# Fitting a helical minibinder to a Smittium culicis lipid transfer protein

Exposed aromatic rings, branched aliphatic side chains and prolines make an awkward binding site: they offer plenty of surface to bury, but few directional interactions to fix a partner's orientation. That was the problem on the phosphatidylglycerol/phosphatidylinositol transfer protein of Smittium culicis, where the site spanned greasy strands, an arginine and a neighbouring loop.

Target sequence: MRLGNAILSPKPVKVADSKSVPLNEIITDESDTDDLMNIISVTLDPSYPKRGINISIEGKAEIKETIESASAHVIAKYGFITLIDRMYDLCQLLEENSDIRCPIAPGFHEIKVNATLSSFIPPGWFTVVATAKRDADEKQIGKVVALVKF

Starting minibinder, 80 residues: QSYFEKEFEEFMETVKELKEEGNTEGIKEEAEKFYEKLLAEVEDEEVKEELKKLYELFKESGGNLKILYAMFFVFLLFNQ

Structure prediction before any mutation:
């Protein structure tokens, strides 16, 4: 799981339609306008992930309300094969991978994560869908979709 | 390169040879041995269940080696 801690990537989807907003070559923002997070940017270096090579991920987002506790639902697929379909404690993932801690205050936040991708990633298309929600009321924080070919 | 990565490479070489020989029963035996070895190392029940689902899919597919590769990748994601 070296897809750069998809949970640390911010997300939105919204309104009359959920516009897919590309954030970079890989990640599309599918969050709702009413979601608690407004993603400003997600920058990858290198801009396209490569098997066995380090990738740096820098995310910037605006949080609209306090988030005391949150969960992320992550579905990862290799072609039609489901590899991951799990709920994660988002606060725990943030603690393990960043300086951000719950409760998350409203305002601007920035995360930078490095990961080295496995040399054993099989060739083909991968999709990752990550949806984060605040635990207290299940209000959506954000949603992103990653699509990458290795 | 971890212990299991080396084991997987050796396993795949063995399976390729068996496939060239047309030895489907040999492939099933080697795949089951490797699957059981991976399963024994996993403590997380959700990961065990995912590995089991992938192994069953491998068998249902008639031995599609891409599925075994995906299974090993899931193991690496959660056990390294």
């Amino acid at each position: 799981m070296r897809l750069g801690n998809a949970i640390l990537s911010p997300k939105p989807v919204k309104v009359a339609d959920s516009k897919s907003v590309p954030l970079n070559e890989i990640i599309t923002d599918e969050s709702d306008t009413d979601d608690l997070m407004n993603i400003i940017s997600v920058t990858l270096d290198p801009s396209y992930p490569k098997r066995g090579i380090n990738i740096s991920i820098e995310g910037k987002a605006e949080i609209k309300e306090t988030i005391e506790s949150a969960s992320a639902h992550v579905i990862a697929k290799y072609g039609f094969i489901t590899l991951i379909d799990r709920m994660y404690d988002l606060c725990q993932l943030l603690e393990e991978n960043s300086d951000i801690r719950c409760p998350i205050a409203p305002g601007f936040h920035e995360i930078k994560v490095n990961a080295t991708l496995s040399s054993f990633i099989p060739p083909g298309w991968f999709t990752v869908v990550a949806t984060a929600k605040r635990d207290a009321d299940e209000k959506q924080i954000g949603k992103v979709v990653a699509l990458v070919k290795f | 390169q971890s212990y299991f990565e080396k084991e997987f490479e050796e396993f795949m070489e063995t399976v390729k040879e068996l496939k060239e020989e047309g030895n489907t029963e040999g492939i099933k035996e080697e795949a089951e041995k490797f699957y059981e070895k991976l399963l024994a190392e996993v403590e997380d029940e959700e990961v065990k269940e995912e590995l089991k689902k992938l192994y069953e899919l491998f068998k249902e597919s008639g031995g599609n080696l891409k599925i075994l590769y995906a299974m090993f990748f899931v193991f690496l994601l959660f056990n390294q």

Every structure and binding outcome here came from computation, not from experiment.

In the starting model, binder helices 1 and 4 surrounded Phe120 in the target loop. Helix 4 also lay against target strand residues Tyr78, Leu83 and Ile84, while binder Asp44 and Glu46 formed salt bridges with target Arg86. Each design added binder mutations to the running best, initially this starting sequence.

## Design 1: V47P, A70L, F72L

The V47P, A70L, F72L variant looked like a far worse predicted binder than the running best. Binder Val47 had grazed target Arg86, Ala70 had rested on target Tyr78, and Phe72 on target Phe120. No reliable pose emerged. Proline removes a backbone hydrogen bond and may have disrupted helix 3, but its effect was not isolated.

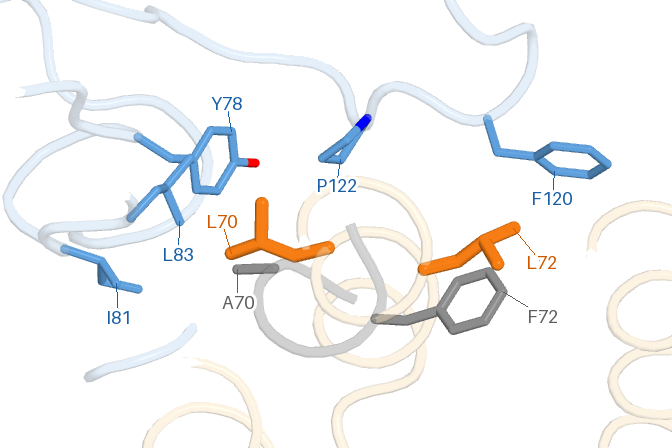
A70L and F72L near target Tyr78, Leu83 and Phe120, with old side chains gray, new ones orange and target residues blue. Here and below, any dashes link polar atoms that lie close in one sampled model; the description keeps to bonds found in a majority of the models.

## Design 2: K66F, A70L, V74L

Versus the running best, the K66F, A70L, V74L variant was predicted to be the weaker binder. Binder Lys66 had brushed target Tyr78, Ala70 had packed against that ring, and Val74 against target Leu83. The variant could not be placed confidently, so extra hydrophobic bulk was no guarantee of a fit, even on a greasy surface.

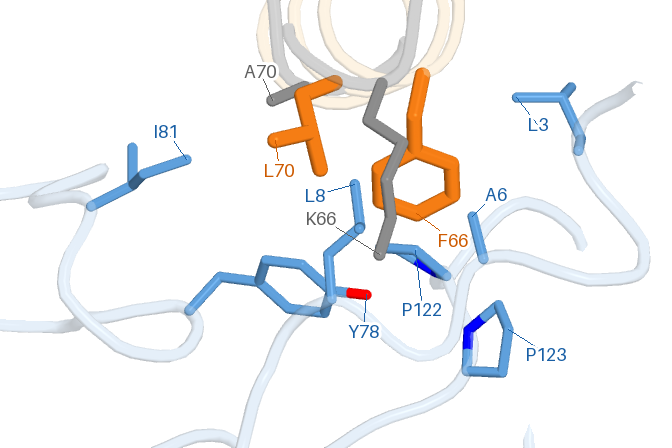
K66F and A70L beside target Tyr78, Ile81, Pro122 and Pro123.

## Design 3: D44E, K66N

Swapping in D44E and K66N gave a stronger predicted binder, which became the running best. Binder Glu44 kept the salt bridge to target Arg86 with a longer reach, and Asn66 settled against target Tyr78, which lysine had only skimmed. Binder Leu54, Leu57 and Phe73 also gained contacts with target Leu83, Ile81 and Ser118, respectively. The helices may have seated better, though neither mutation could take sole credit.

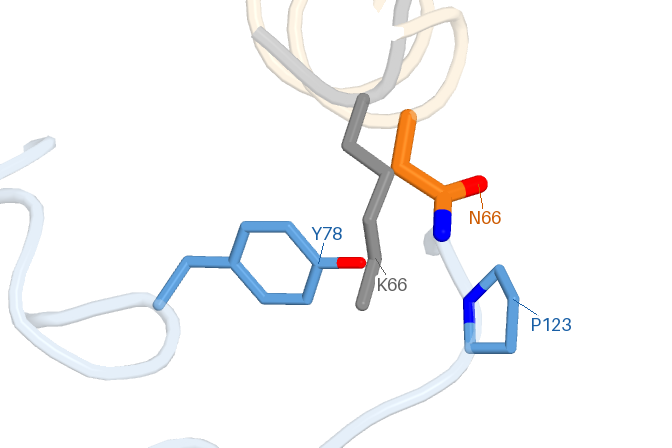
K66N beside target Tyr78 and Pro123.

## Design 4: E5W, F8M, E50H

For predicted binding, E5W, F8M and E50H together were highly detrimental. Binder Glu5 and Phe8 had flanked target Phe120, and binder Glu50 had leaned on target Leu83. With no dependable pose, a distorted pocket around Phe120 was only one possible explanation.

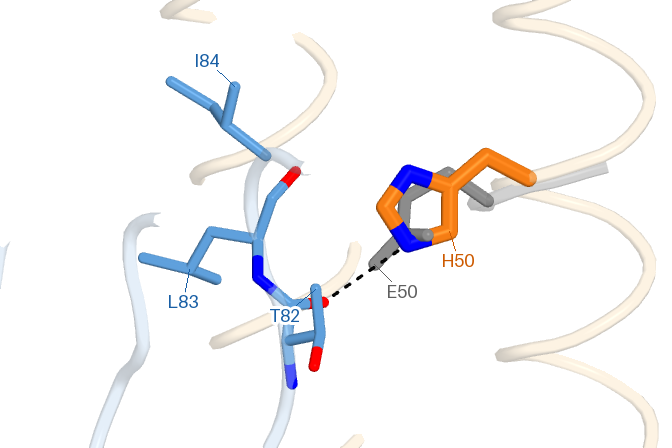
E50H alongside target Thr82, Leu83 and Ile84.

## Design 5: F8I, E44Q, V74S

In the modelling, the F8I, E44Q, V74S variant looked much worse than the running best. The original residues had engaged target Phe120, Arg86 and Leu83, respectively, and the new contacts were unresolved. The binder gave up a ring, a negative charge and a hydrophobic side chain at once, and any of these could have mattered.

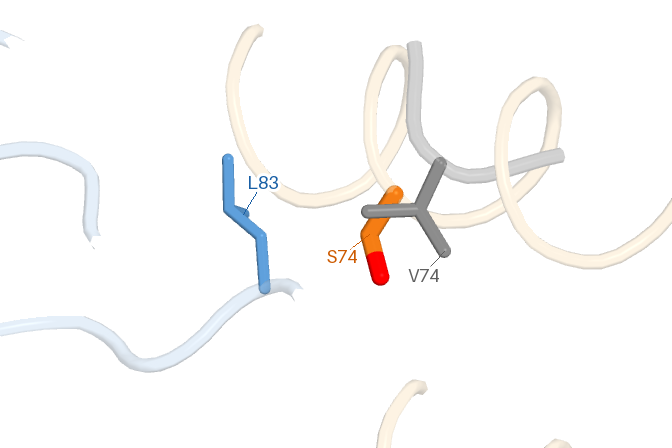
V74S next to target Leu83.

## Design 6: E5K, Y69F, L76I

Against the running best, the E5K, Y69F, L76I variant was expected to bind far more weakly. All three binder positions had touched target Phe120, with Tyr69 also reaching target Pro122. The binding mode became uncertain, and the charge reversal could not be separated from the two milder changes.

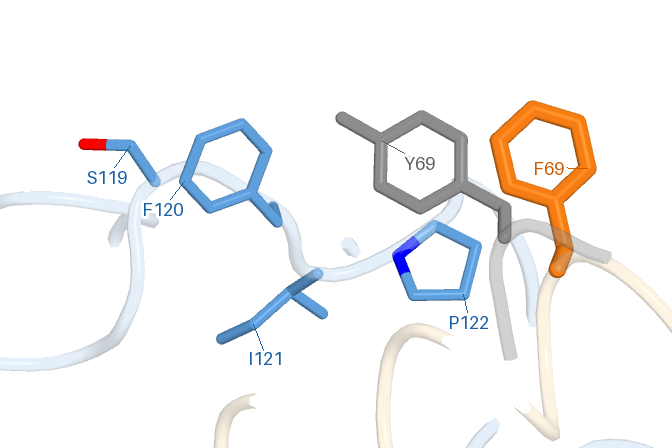
Y69F by target Ser119, Phe120, Ile121 and Pro122.

## Design 7: F73V

Introducing F73V alone left a far weaker predicted binder. Binder Phe73 had spanned target Ser118, Ile121, Pro122 and Phe126, whereas the valine variant found no convincing placement. In this background, valine was probably too short to fill the space the ring vacated.

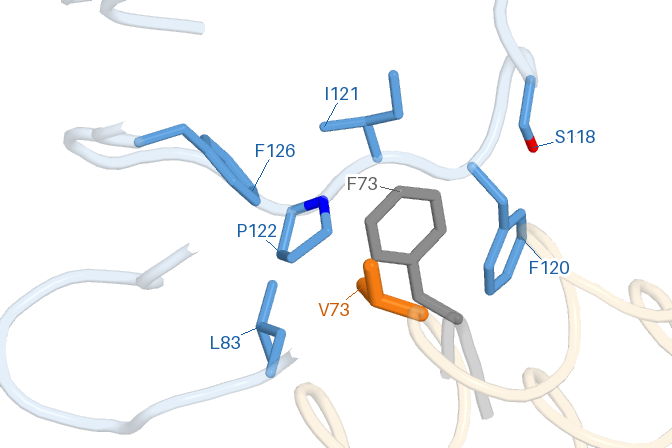
F73V among target Ser118, Ile121, Pro122 and Phe126.

## Design 8: E44Y, N66D, F78I

As far as computed binding went, E44Y, N66D and F78I were very harmful. Binder Glu44 had paired with target Arg86, Asn66 had met target Tyr78, and binder Phe78 had covered target Ile84 and Arg86. No trustworthy complex resulted. Removing both an acid and an aromatic ring from beside the arginine was a plausible cause.

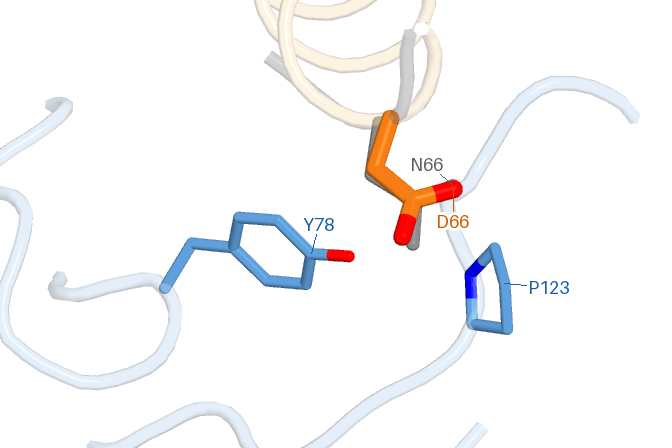
N66D near target Tyr78 and Pro123, with the variant laid onto the earlier design's pose.

## Design 9: E9A

The E9A variant looked like a worse predicted binder than the running best. Binder Glu9 had packed against target Phe120, while Ala9 held no steady target contact. Glutamate's methylene groups can line a hydrophobic pocket while its charge stays solvated, and alanine presumably lacked that reach.

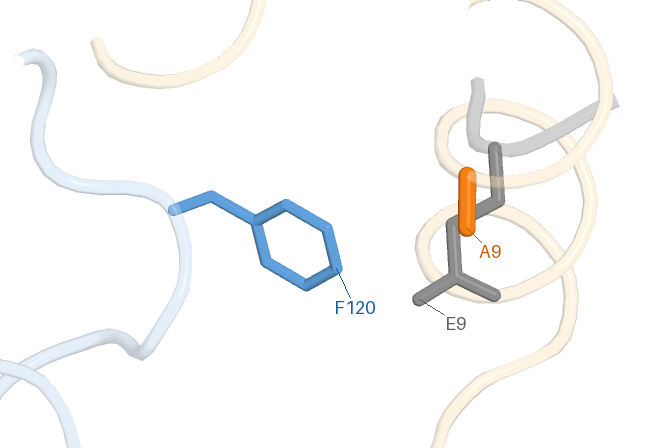
E9A beside target Phe120.

## Design 10: Q1I, E5D, F78G

Versus the running best, the Q1I, E5D, F78G variant was computed to be much weaker. Binder Gln1 had lightly touched target Phe120, Glu5 had packed against it, and binder Phe78 had lain over target Ile84 and Arg86. The new pose was unreliable. Glycine both deletes a side chain and tends to destabilize helices, making F78G a reasonable but unproven suspect.

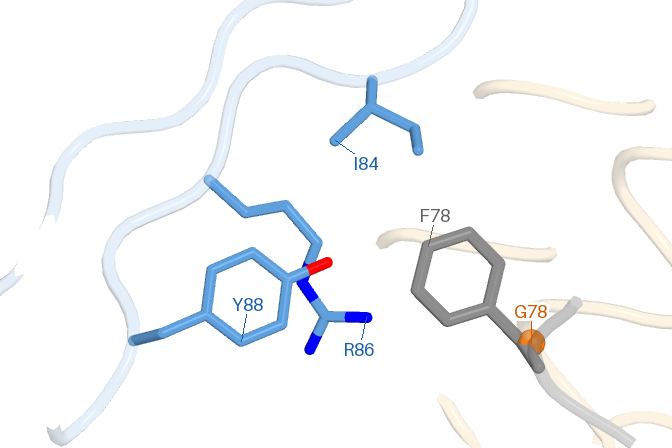
F78G near target Ile84, Arg86 and Tyr88, overlaid on the earlier design's pose.

## Design 11: F8H, E44F, A70K

Swapping in F8H, E44F and A70K sharply weakened predicted binding. The replaced residues had contacted target Phe120, Arg86 and Tyr78, respectively, and no clear arrangement took their place. A more polar ring, a lost salt bridge or a long cation facing hydrophobic surface might each have contributed.

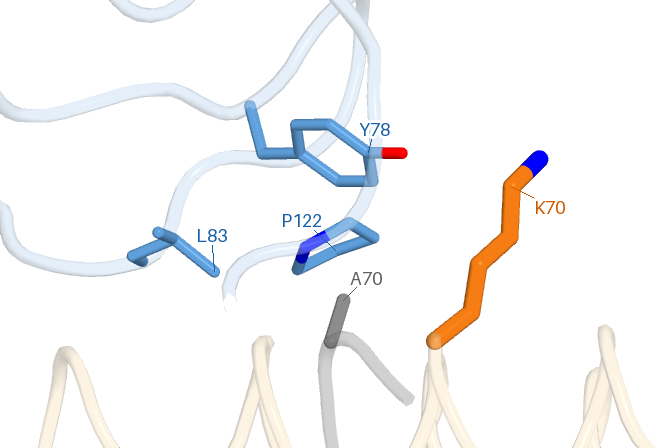
A70K among target Tyr78, Leu83 and Pro122.

## Design 12: E50K

For predicted binding, E50K was beneficial, and it joined D44E and K66N in the running best. Binder Glu50 had simply rested on target Leu83, but Lys50 hydrogen-bonded to that residue's backbone. Lysine can donate to a backbone carbonyl where a carboxylate cannot, which likely explained the gain. Elsewhere, binder Leu54 shifted from target Leu83 to Ile81, binder Tyr69 gained target Pro123, and binder Phe73 lost target Ser118.

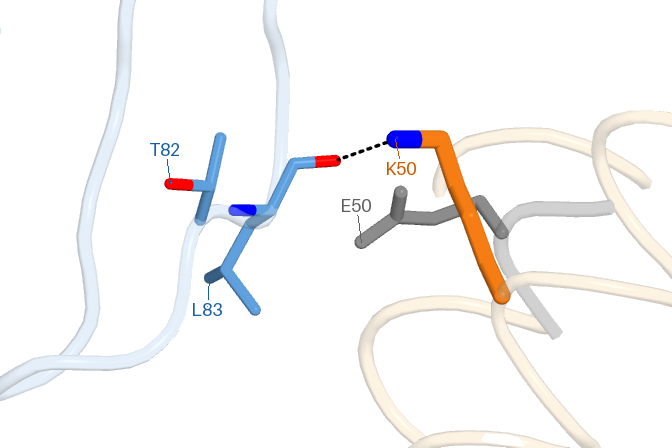
E50K alongside target Thr82 and Leu83.

## Design 13: E46D

The E46D variant looked neither better nor worse than the running best in predicted binding, and was not kept. Binder Asp46 made the same salt bridge to target Arg86 as Glu46 had, and binder Lys50 added packing against target Leu83. This charge pair apparently tolerated either length of acid.

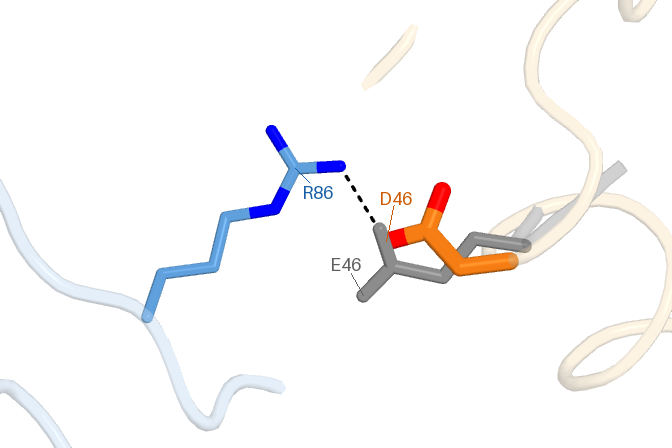
E46D next to target Arg86.

## Design 14: L57W, F72I

Compared with the running best, the L57W, F72I variant was predicted to bind far more weakly. Binder Leu57 had sat against target Ile81, and binder Phe72 against target Phe120. Tryptophan may have crowded the strand, or isoleucine left the loop poorly covered, but the pose was too uncertain to tell.

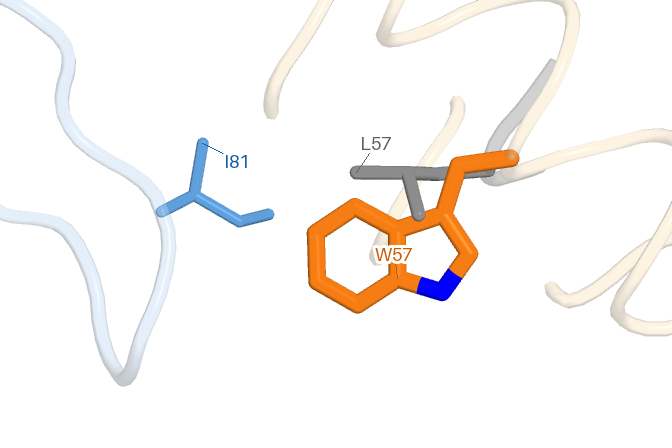
L57W near target Ile81, superimposed on the earlier design's pose.

## Design 15: S2T, Y69A, F73V

Introducing S2T, Y69A and F73V produced a far stronger predicted binder, and all three were carried forward. Binder position 2 had no lasting target contact before or after. Binder Tyr69 had stretched across target Phe120 through Pro123, whereas Ala69 touched only Pro122. Binder Phe73 had contacted target Leu83, Ile121, Pro122 and Phe126, whereas Val73 met Phe120 and Ile121.

Binder Lys50 and Leu54 now packed against target Leu83, and binder Asn66 regained target Tyr78. Meanwhile, binder Leu54 left target Ile81, and binder Leu76 left target Phe120.

F73V alone had been very damaging in design 7, so its effect seemed to depend on context. Positions 69 and 73 lie one helical turn apart, and shrinking both may have let helix 4 settle closer to the loop. That remained an inference, since S2T and E50K were also present and Y69A was never tried alone.

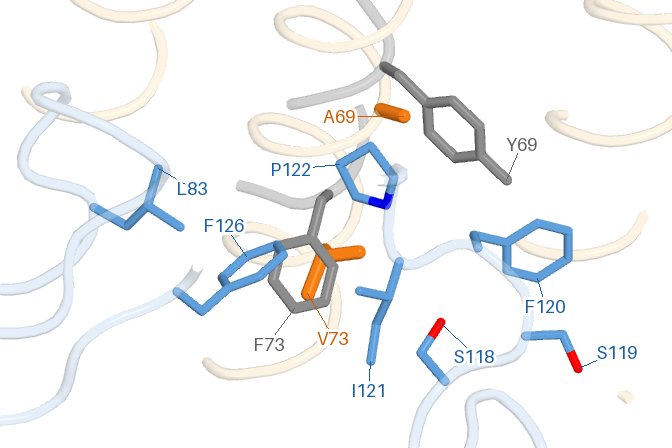
Y69A and F73V facing target Leu83, Phe120, Ile121, Pro122 and Phe126.

## Design 16: A70I

As far as modelled binding went, A70I was detrimental. Binder Ala70 had touched only target Tyr78, while Ile70 also reached target Leu83, Pro122 and Phe126. However, binder Leu54, Asn66 and Ile67 lost their respective contacts with target Leu83, Tyr78 and Ile81. The branched side chain probably acted as a wedge, gaining local contact at the expense of the wider interface.

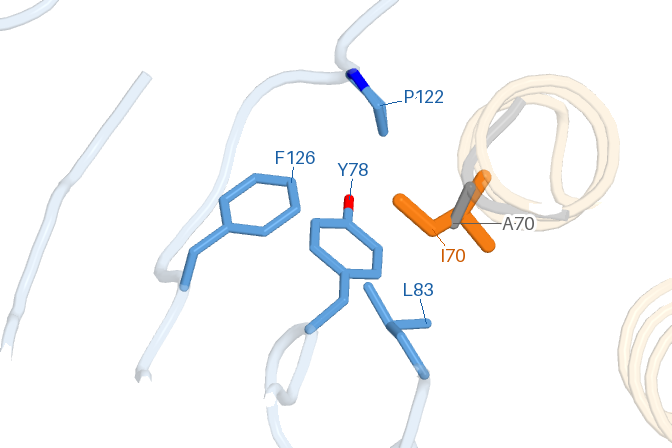
A70I among target Tyr78, Leu83, Pro122 and Phe126.

## Design 17: E9W, A70F, V73W

The E9W, A70F, V73W variant looked like a far worse predicted binder than the running best. Binder Glu9 had contacted target Phe120, Ala70 target Tyr78, and Val73 target Phe120 and Ile121. No credible pose survived, plausibly because three large rings overfilled the interface.

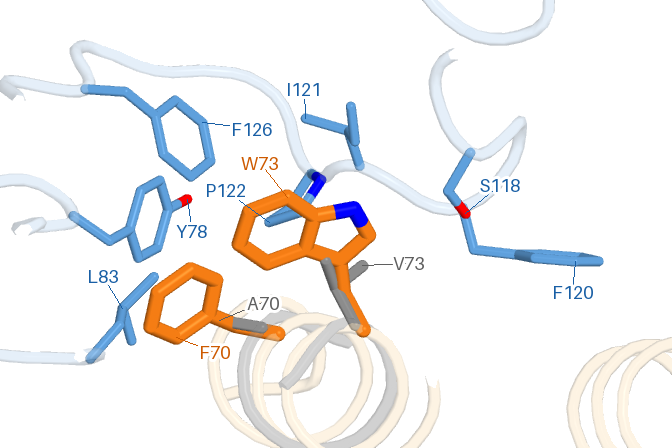
A70F and V73W near target Tyr78, Phe120, Ile121 and Phe126, laid onto the earlier design's pose.

## The overall best design

Design 15 was the overall best, carrying S2T, D44E, E50K, K66N, Y69A and F73V. It was predicted to bind far better than the start, with a confidently modelled interface.

Final sequence: QTYFEKEFEEFMETVKELKEEGNTEGIKEEAEKFYEKLLAEVEEEEVKEKLKKLYELFKESGGNLNILAAMFVVFLLFNQ

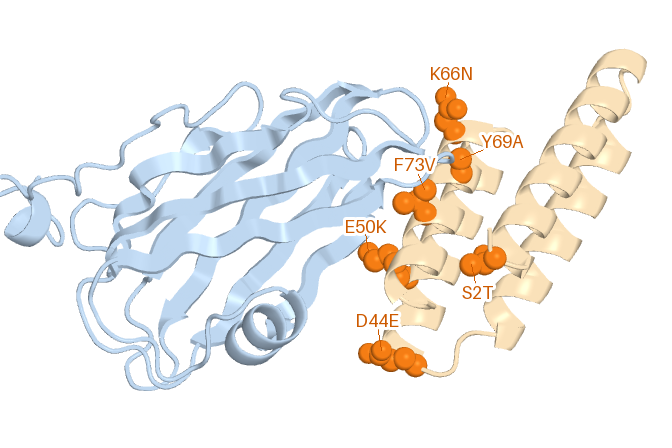
The final complex, with the target pale blue, the binder pale orange and side chains that differ from the start as orange spheres.

## What this target wants from a binder

At the loop, the predictions favored enclosing target Phe120 with binder Phe8 and Phe72, Val73, and the long side chains of Glu5 and Glu9. Shortening Glu9 to alanine hurt, while the evidence for positions 5, 8 and 72 came only from combined mutations.

Along the strands, the favored design put aliphatic binder residues on aliphatic target ones: Leu54 and Val74 on Leu83, and Leu57 and Ile67 on Ile81. Binder Phe78 covered target Ile84 and Arg86, and acids at binder positions 44 and 46 paired with that arginine, with either acid serving at 46. A hydrogen-bond donor was preferred at binder position 50, where lysine reached the target backbone, first at Leu83 and finally at Thr82.

Facing target Tyr78 and the loop prolines, the predictions favored a low-profile helix 4, with binder Asn66, Ala69, Ala70 and Val73. They argued against trimming position 73 in isolation, against combinations that stripped the partners of target Arg86, and against bulk at binder position 70, where every variant that replaced alanine fared worse.